The target was a putative zinc ribbon domain-containing protein: MDQTTKQMCESCGMPTDDKTSSKFDTRYCIYCQDQNTRVLKSKKEVREGSIQAAMRLMNKSRKEAEKMADEMMSKLPRWQTQKRIS

The starting binder was a nanobody, numbered sequentially along its chain: EVQLVESGGGLVQPGGSLTLSCAASGFDSGNGYDAWYRQAPGKKRELVAGIMQLDVTGYMDSVKGRFTISRDNAKNSVYLQMNSLRAEDTAVYYCARILYHGIDVDNYKISWGQGTLVTVSS

Structure prediction before any mutation:
Amino acid sequence: MDQTTKQMCESCGMPTDDKTSSKFDTRYCIYCQDQNTRVLKSKKEVREGSIQAAMRLMNKSRKEAEKMADEMMSKLPRWQTQKRIS
Amino acid sequence: EVQLVESGGGLVQPGGSLTLSCAASGFDSGNGYDAWYRQAPGKKRELVAGIMQLDVTGYMDSVKGRFTISRDNAKNSVYLQMNSLRAEDTAVYYCARILYHGIDVDNYKISWGQGTLVTVSS
Repeated sequence: MDQTTKQMCESCGMPTDDKTSSKFDTRYCIYCQDQNTRVLKSKKEVREGSIQAAMRLMNKSRKEAEKMADEMMSKLPRWQTQKRIS
Repeated sequence: EVQLVESGGGLVQPGGSLTLSCAASGFDSGNGYDAWYRQAPGKKRELVAGIMQLDVTGYMDSVKGRFTISRDNAKNSVYLQMNSLRAEDTAVYYCARILYHGIDVDNYKISWGQGTLVTVSS
């Protein structure tokens, strides 16, 4: 069984299907990877989108939404780090 | 074009429990943020609980500890477990699904279910 099925975008955490997965890299959704340039949205851009969703959906203050977005993103493979070179 | 259908509402005594379900269908949408709202007669629709990606959750204060939102992505379904119900929980409960992509892209869409009635009465 393949643990890394295309059930969710590894960048933003949104669930994906054959219509919303990037045609260039199925680890990412079409909203995170530009379908013309292949460029991925930056961490800052993805974080801001997650913050706005939490504010609008869960009626959270920006401060609360930032904490929720950071918690969510810390669990996603794209943001789990190659920086831990110990 | 996501369609959401709530179920599980009904009449229950104070202190009782209900589980609400929201089944999603449609070809153009994945799961995003899912939430339960409720609206009592003569009142504004209010957020009850929400669930973000990776099951990060939030609740309104009056339901914390009594209600639990959960999601089964394989079944494309969202649930609200309601325990220790009170008369003040009587309302039509709506599920909502929101697909988002950030503030500079107009991909933010909300789909609403038609609602399921929960009545808490002796």

All structures and effects on binding were computed rather than measured, and reflect how a prediction model judged each interface.

The first mutant carried L99→I in the binder's CDR3, where the leucine only grazed target M14. Predicted binding was on par with that of the baseline, the best design so far, which was therefore kept. The isoleucine made no lasting contact, although elsewhere the backbone of binder Y59 gained a hydrogen bond to target K60. There was probably little to lose at so marginal a position.

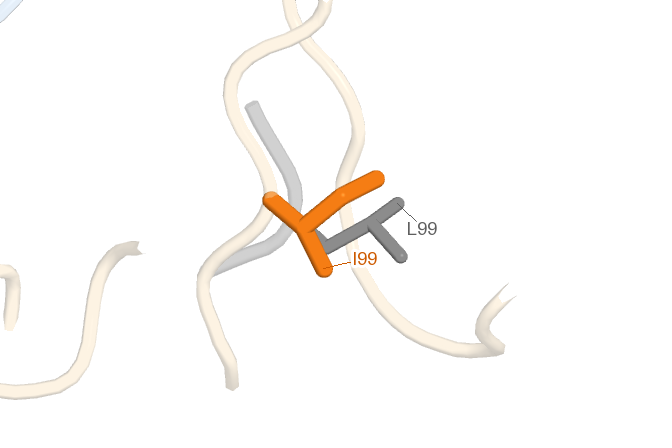
L99→I is shown with the old side chain in gray and the new in orange; target residues, blue when present, lie too far away to be drawn. Each close-up shows one of several predicted models, with close polar atoms joined by dashes; the description keeps to bonds found in a majority of the models.

T57→V in CDR2 was paired with H101→E in CDR3. The threonine had brushed target M58 and M68, and the histidine had rested against target Y31. The pair was judged inconsequential for predicted binding and was not kept. Valine still brushed M58, glutamate found no partner, and binder Y100 left target A53, suggesting that the lost contacts mattered little in this complex.

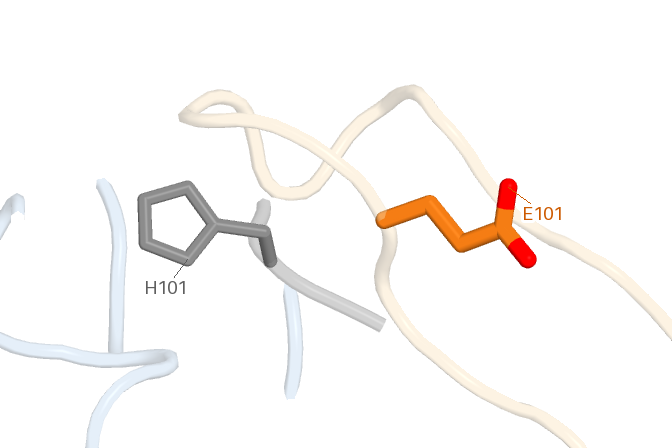
H101→E is shown with no target residue close enough to draw.

Y100→N removed a CDR3 ring that lay against target M14 and A53. In short, the prediction was no real change, and the baseline stood. The asparagine only skimmed target Y31, but binder Y33 now met M14, which may have offset the loss.

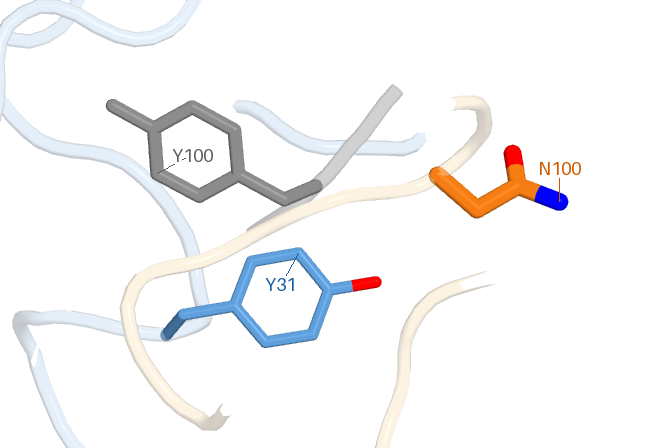
Y100→N is shown beside target Y31.

Y108→G deleted a CDR3 side chain that leaned on target R56. Computed binding was about level with the baseline, and the tyrosine was retained. Glycine held no contact, the binder shifted its pose, and its Y33 again reached target M14. The interface seemed able to rearrange around the missing ring.

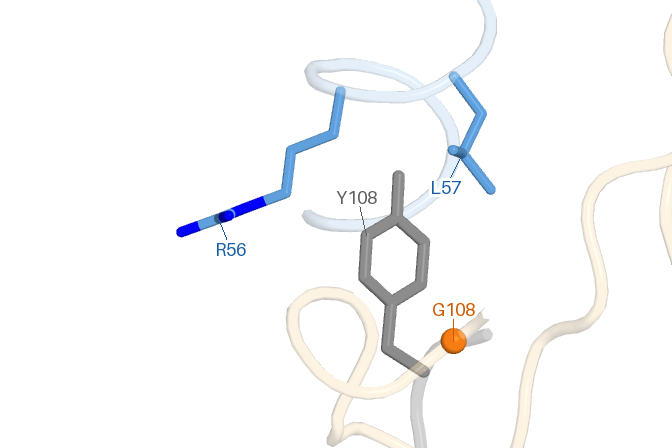
Y108→G is shown with target R56 and L57.

G32→R in CDR1 came together with H101→V. The glycine had lightly touched target P15, while the histidine lay on target Y31. The computed verdict was neutral, and neither substitution was carried forward. Arginine merely grazed target M14 and P15, and valine made no steady contact. In a shifted pose, binder N31 and Y33 met target M14 and binder L47 met target N59, perhaps compensating for the loss at Y31.

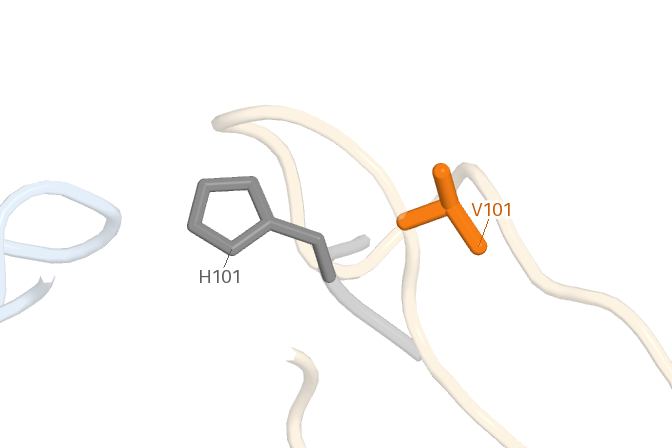
H101→V is shown without target residues, none being near enough.

G102→I placed a branched hydrocarbon side chain in CDR3, where glycine had scarcely reached target G49. The prediction was better binding, and this mutant became the baseline. The isoleucine nestled against target C12, M14, G49 and S50. Binder M52, H101 and I103 also gained contacts with target A53, M14 and Y31, respectively. A glycine in a helix, such as G49, leaves room on the surface, and the isoleucine probably filled that space while covering the nearby sulfur-containing side chains.

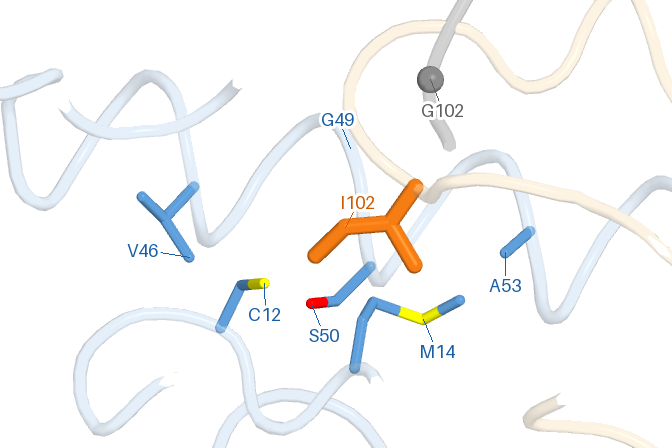
G102→I is shown among target C12, M14, V46, G49, S50 and A53.

D28→T removed a negative charge from a CDR1 position with no persistent target contact. Modelled binding was comparable to that of the baseline, which remained in place. Threonine was no more engaged than aspartate, so the charge here was presumably of little consequence.

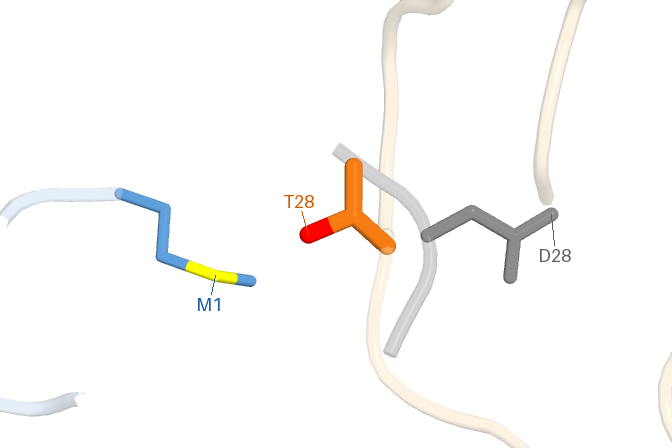
D28→T is shown with target M1.

G58→E added an acidic side chain in CDR2, where glycine lightly touched target M58 and K60. The substitution was predicted to be detrimental and was dropped. Glutamate lay against target M58, K60 and M68 and formed a salt bridge with K60, while binder I102 reached target V46. However, binder Y33 lost both its packing and its hydrogen bond with target L57, and binder M52 left target A53. The new ion pair apparently did not repay the disturbance to its neighbors.

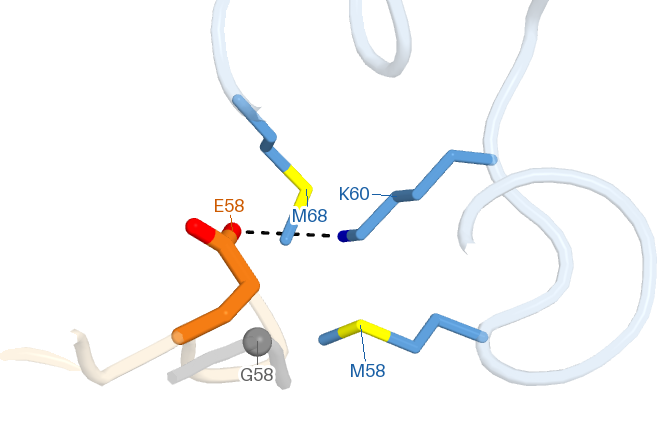
G58→E is shown with target M58, K60 and M68.

Y33→I replaced a CDR1 tyrosine that sat against target L57 and M58 and hydrogen-bonded to the backbone of L57. The call was for far better predicted binding, and the substitution joined I102 in the baseline. Isoleucine kept both nonpolar contacts without the hydrogen bond. Binder N31 now lay against target M14 and bonded to its backbone, while binder Y100 and H101 left M14. Binder Q53 moved its hydrogen bond from the backbone of target C12 to that of G13. The compact aliphatic group probably suited the leucine and methionine surface better and let the adjacent loops settle.

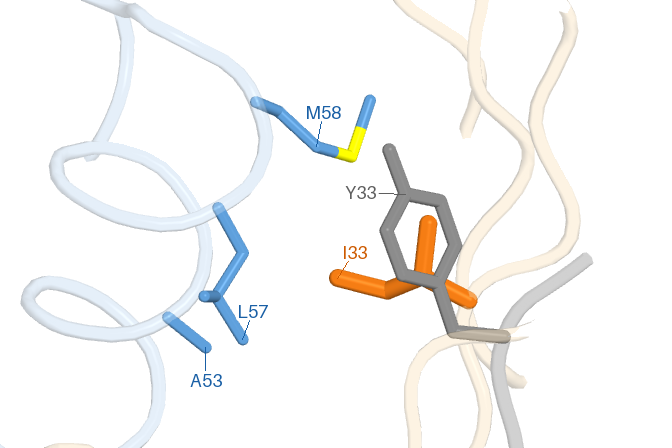
Y33→I is shown with target A53, L57 and M58.

F27→I changed a CDR1 phenylalanine that just reached target D17. Predicted binding stayed close to the baseline, and the mutant was set aside. Isoleucine had no stable contact. Binder H101 gained a hydrogen bond to target Y31 as binder Q53 lost its bond to target G13, possibly an even exchange.

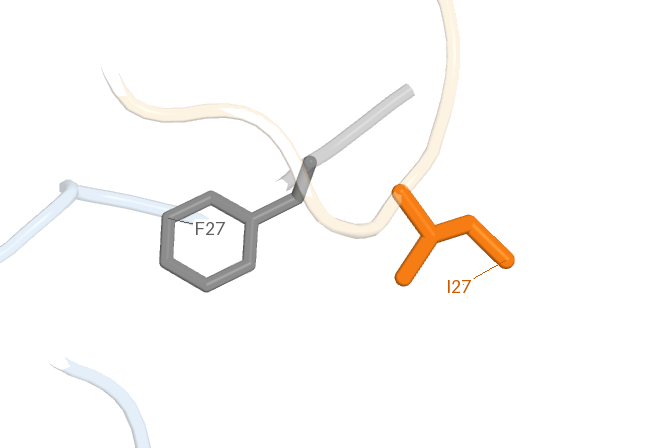
F27→I is shown with no target residue in drawing range.

L54→V shortened a CDR2 residue that touched target M8, M72, K75 and L76 and bonded to K75 through its own backbone. The computed effect was negligible, and leucine stayed. Valine gave up M8 and the hydrogen bond but held M72, K75 and L76, which may be the essential part of this patch. Elsewhere, binder Q53 lost its bond to target G13, and binder D61 approached the like charge of target E64.

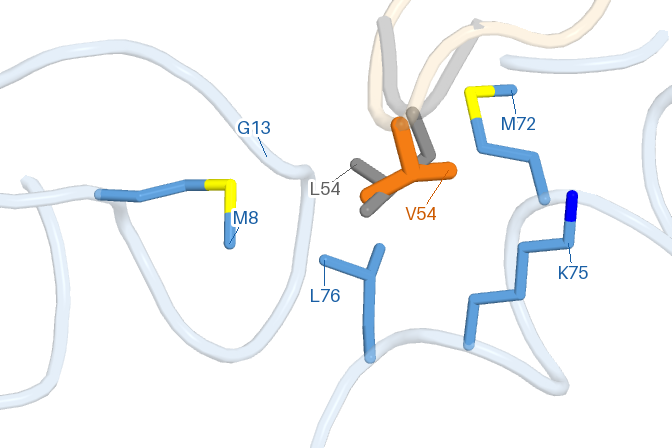
L54→V is shown among target M8, G13, M72, K75 and L76.

Y100→R put a positive charge in place of the CDR3 ring, which by now rested on target A53 and L57. The forecast was far worse binding, so the baseline was unchanged. Arginine only skimmed target M14 and A53. Binder N31 lost its hold on M14 and binder I33 left L57, although binder V105 gained target R56. Since asparagine had been tolerated earlier, loss of the ring alone was an incomplete explanation. A long, charged side chain may have been especially disruptive on this nonpolar surface, or the ring may have mattered more in the newer baseline.

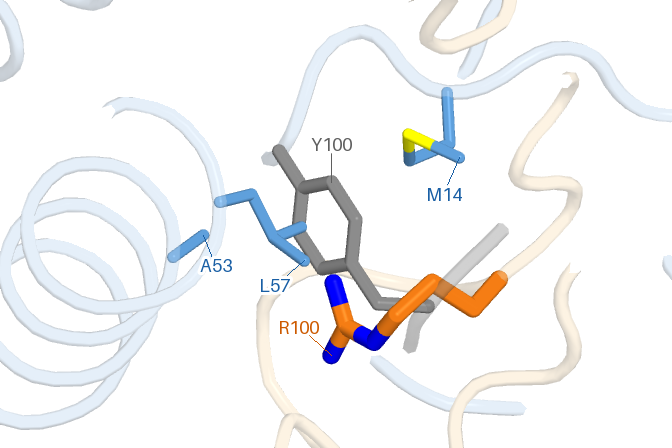
Y100→R is shown with target M14, A53 and L57.

S29→T and G30→Q altered neighboring CDR1 residues, of which the serine had grazed target T20 and the glycine target M14 and P15. Binding was expected to be much like that of the baseline, and neither was adopted. Threonine made no lasting contact, whereas glutamine lay on target P15 and D17 and bonded to the backbone of T16. Among other rearrangements, binder N31 lost its bond to M14 and binder I102 left target V46, so gains and losses plausibly cancelled.

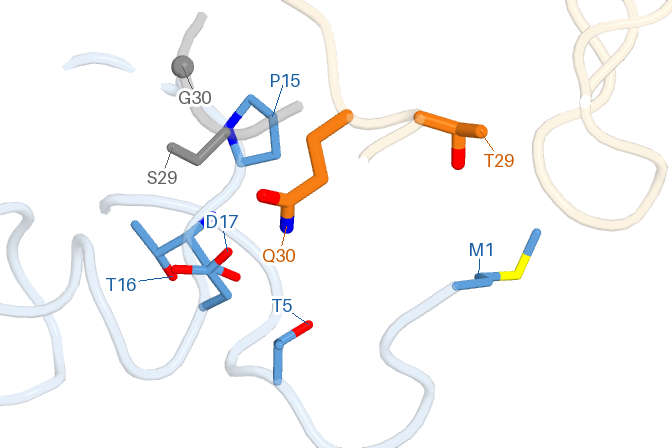
S29→T and G30→Q are shown with target M1, T5, P15, T16 and D17.

I103→Y enlarged a CDR3 residue that touched target Y31 and K41. The model rated it as making little difference, and isoleucine was kept. Tyrosine added target C32 and V46 to those contacts. Binder Q53 and Y100 replaced binder N31 against target M14, and the hydrogen bonds to the backbone of target G13 and M14 disappeared. Wider coverage in one place seemed to come at the expense of fit in another.

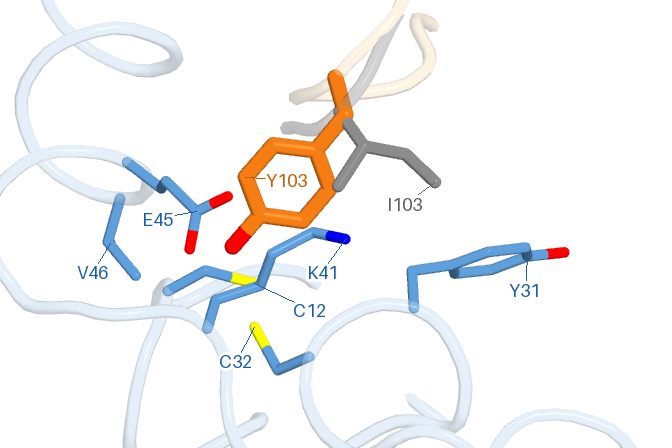
I103→Y is shown among target C12, Y31, C32, K41, E45 and V46.

Q53→H and G58→F introduced two rings into CDR2. The glutamine had lain against target G13 and bonded to its backbone, and the glycine had brushed target M58, K60 and M68. The prediction was much weaker binding, and the pair was rejected. Histidine touched target G13, M14 and M72 without the hydrogen bond, and phenylalanine pressed on M58 and K60. Although CDR3 gained contacts, binder N31 lost target M14 and binder M52 lost target A54. Lost hydrogen bonds, crowding at binder position 58, or both could have been responsible, as neither substitution was tested alone.

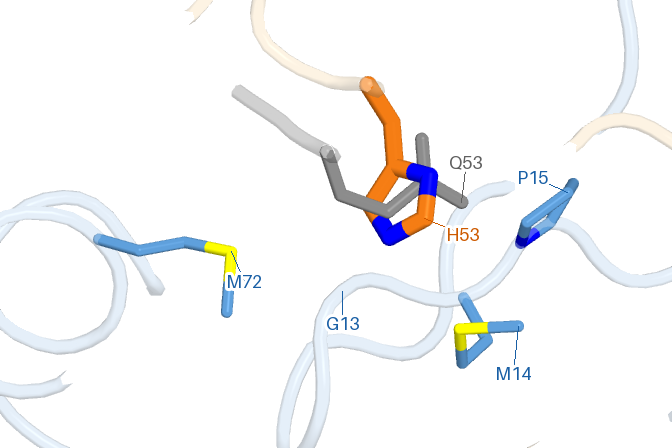
Q53→H is shown with target G13, M14, P15 and M72.

N31→S shortened the CDR1 residue that lay against target M14 and bonded to its backbone. Computed binding roughly matched the baseline, which was retained. Serine only grazed target P15, but binder Q53 and Y100 took up contact with M14, and Q53 switched its bond from target G13 to C12. Other residues could apparently stand in for the asparagine.

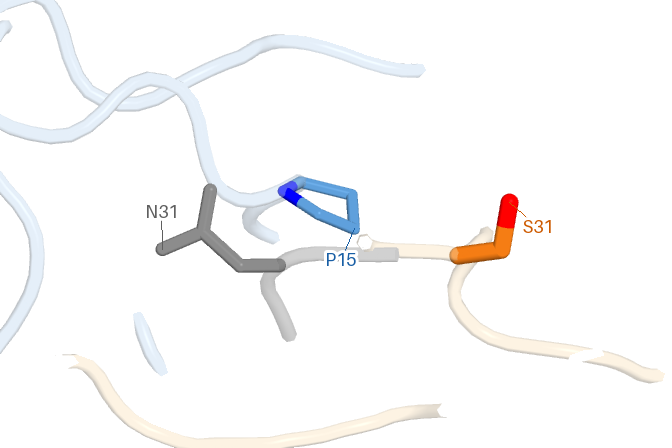
N31→S is shown beside target P15.

G32→Y in CDR1 was combined with H101→L in CDR3. The glycine had no steady contact in this baseline, and the histidine still rested on target Y31. The predicted effect was beneficial, and both entered the baseline. The new tyrosine lay against target P15, and leucine kept the contact with Y31. Binder S29 gained packing and a hydrogen bond with target T20, and binder N31 moved its bond from target M14 to C12. Binder K64 lost a salt bridge to target E64, and binder I103 left target K41. Aromatic rings pair well with proline, and leucine can cover a tyrosine face, contacts that the earlier arginine at 32 and glutamate or valine at 101 had not established. Either substitution, or both, may have supplied the gain.

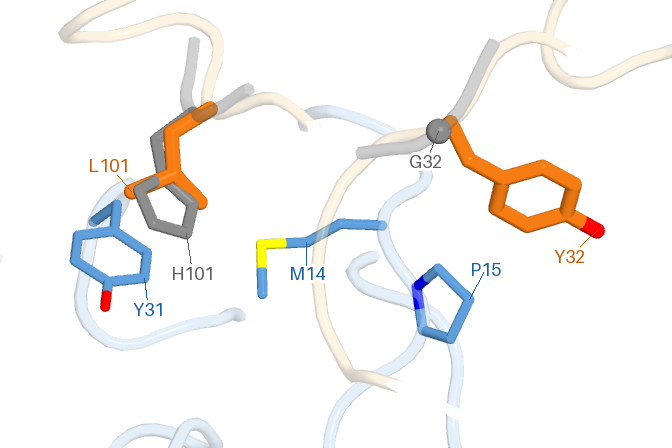
G32→Y and H101→L are shown with target M14, P15 and Y31.

G58→L placed an aliphatic side chain where the CDR2 glycine lightly touched target M58, K60 and M68. In brief, binding was predicted to be worse, and glycine stayed. Leucine settled against those same residues, but binder M52 lost target M58 and the backbone of binder Y59 lost its bond to K60. Every mutant with a side chain here, whether acidic, aromatic or aliphatic, had fared worse, which pointed to a lack of room.

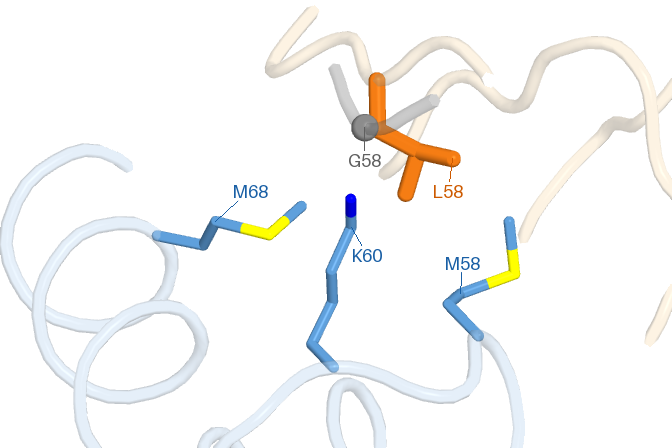
G58→L is shown with target M58, K60 and M68.

The best design overall carried G32→Y, Y33→I, H101→L and G102→I. Its interface was modelled with confidence, and it was predicted to bind far better than the starting nanobody.

Its sequence was: EVQLVESGGGLVQPGGSLTLSCAASGFDSGNYIDAWYRQAPGKKRELVAGIMQLDVTGYMDSVKGRFTISRDNAKNSVYLQMNSLRAEDTAVYYCARILYLIIDVDNYKISWGQGTLVTVSS

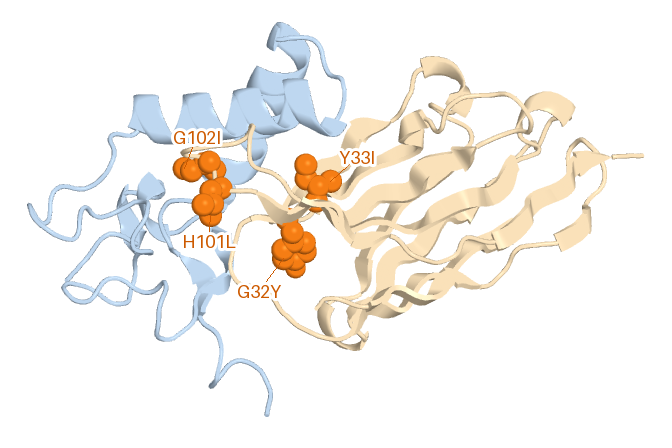
The whole final complex is shown with the target in pale blue, the binder in pale orange and the side chains that differ from the start as orange spheres.

The predictions favored nonpolar side chains sized to the target's surface. The clearest cases were a compact aliphatic residue at binder position 33, against target L57 and M58, and another at 102, against target C12, V46 and G49. An aromatic ring at 32 on target P15 and leucine at 101 on target Y31 were favored as a pair. Around these, binder M52 and Y100 covered the target helix from A53 to M58, either leucine or valine at 54 served against target M72, K75 and L76, and binder N31 and Q53 offered amides to the target backbone, though serine was tolerated at 31.

The predictions disfavored arginine at binder position 100 and added bulk at 58, whether alone or together with histidine at 53. Substitutions at binder positions 27 to 30 and 99 made little difference. An added salt bridge or a wider contact brought no predicted benefit when it came at the cost of the surrounding fit.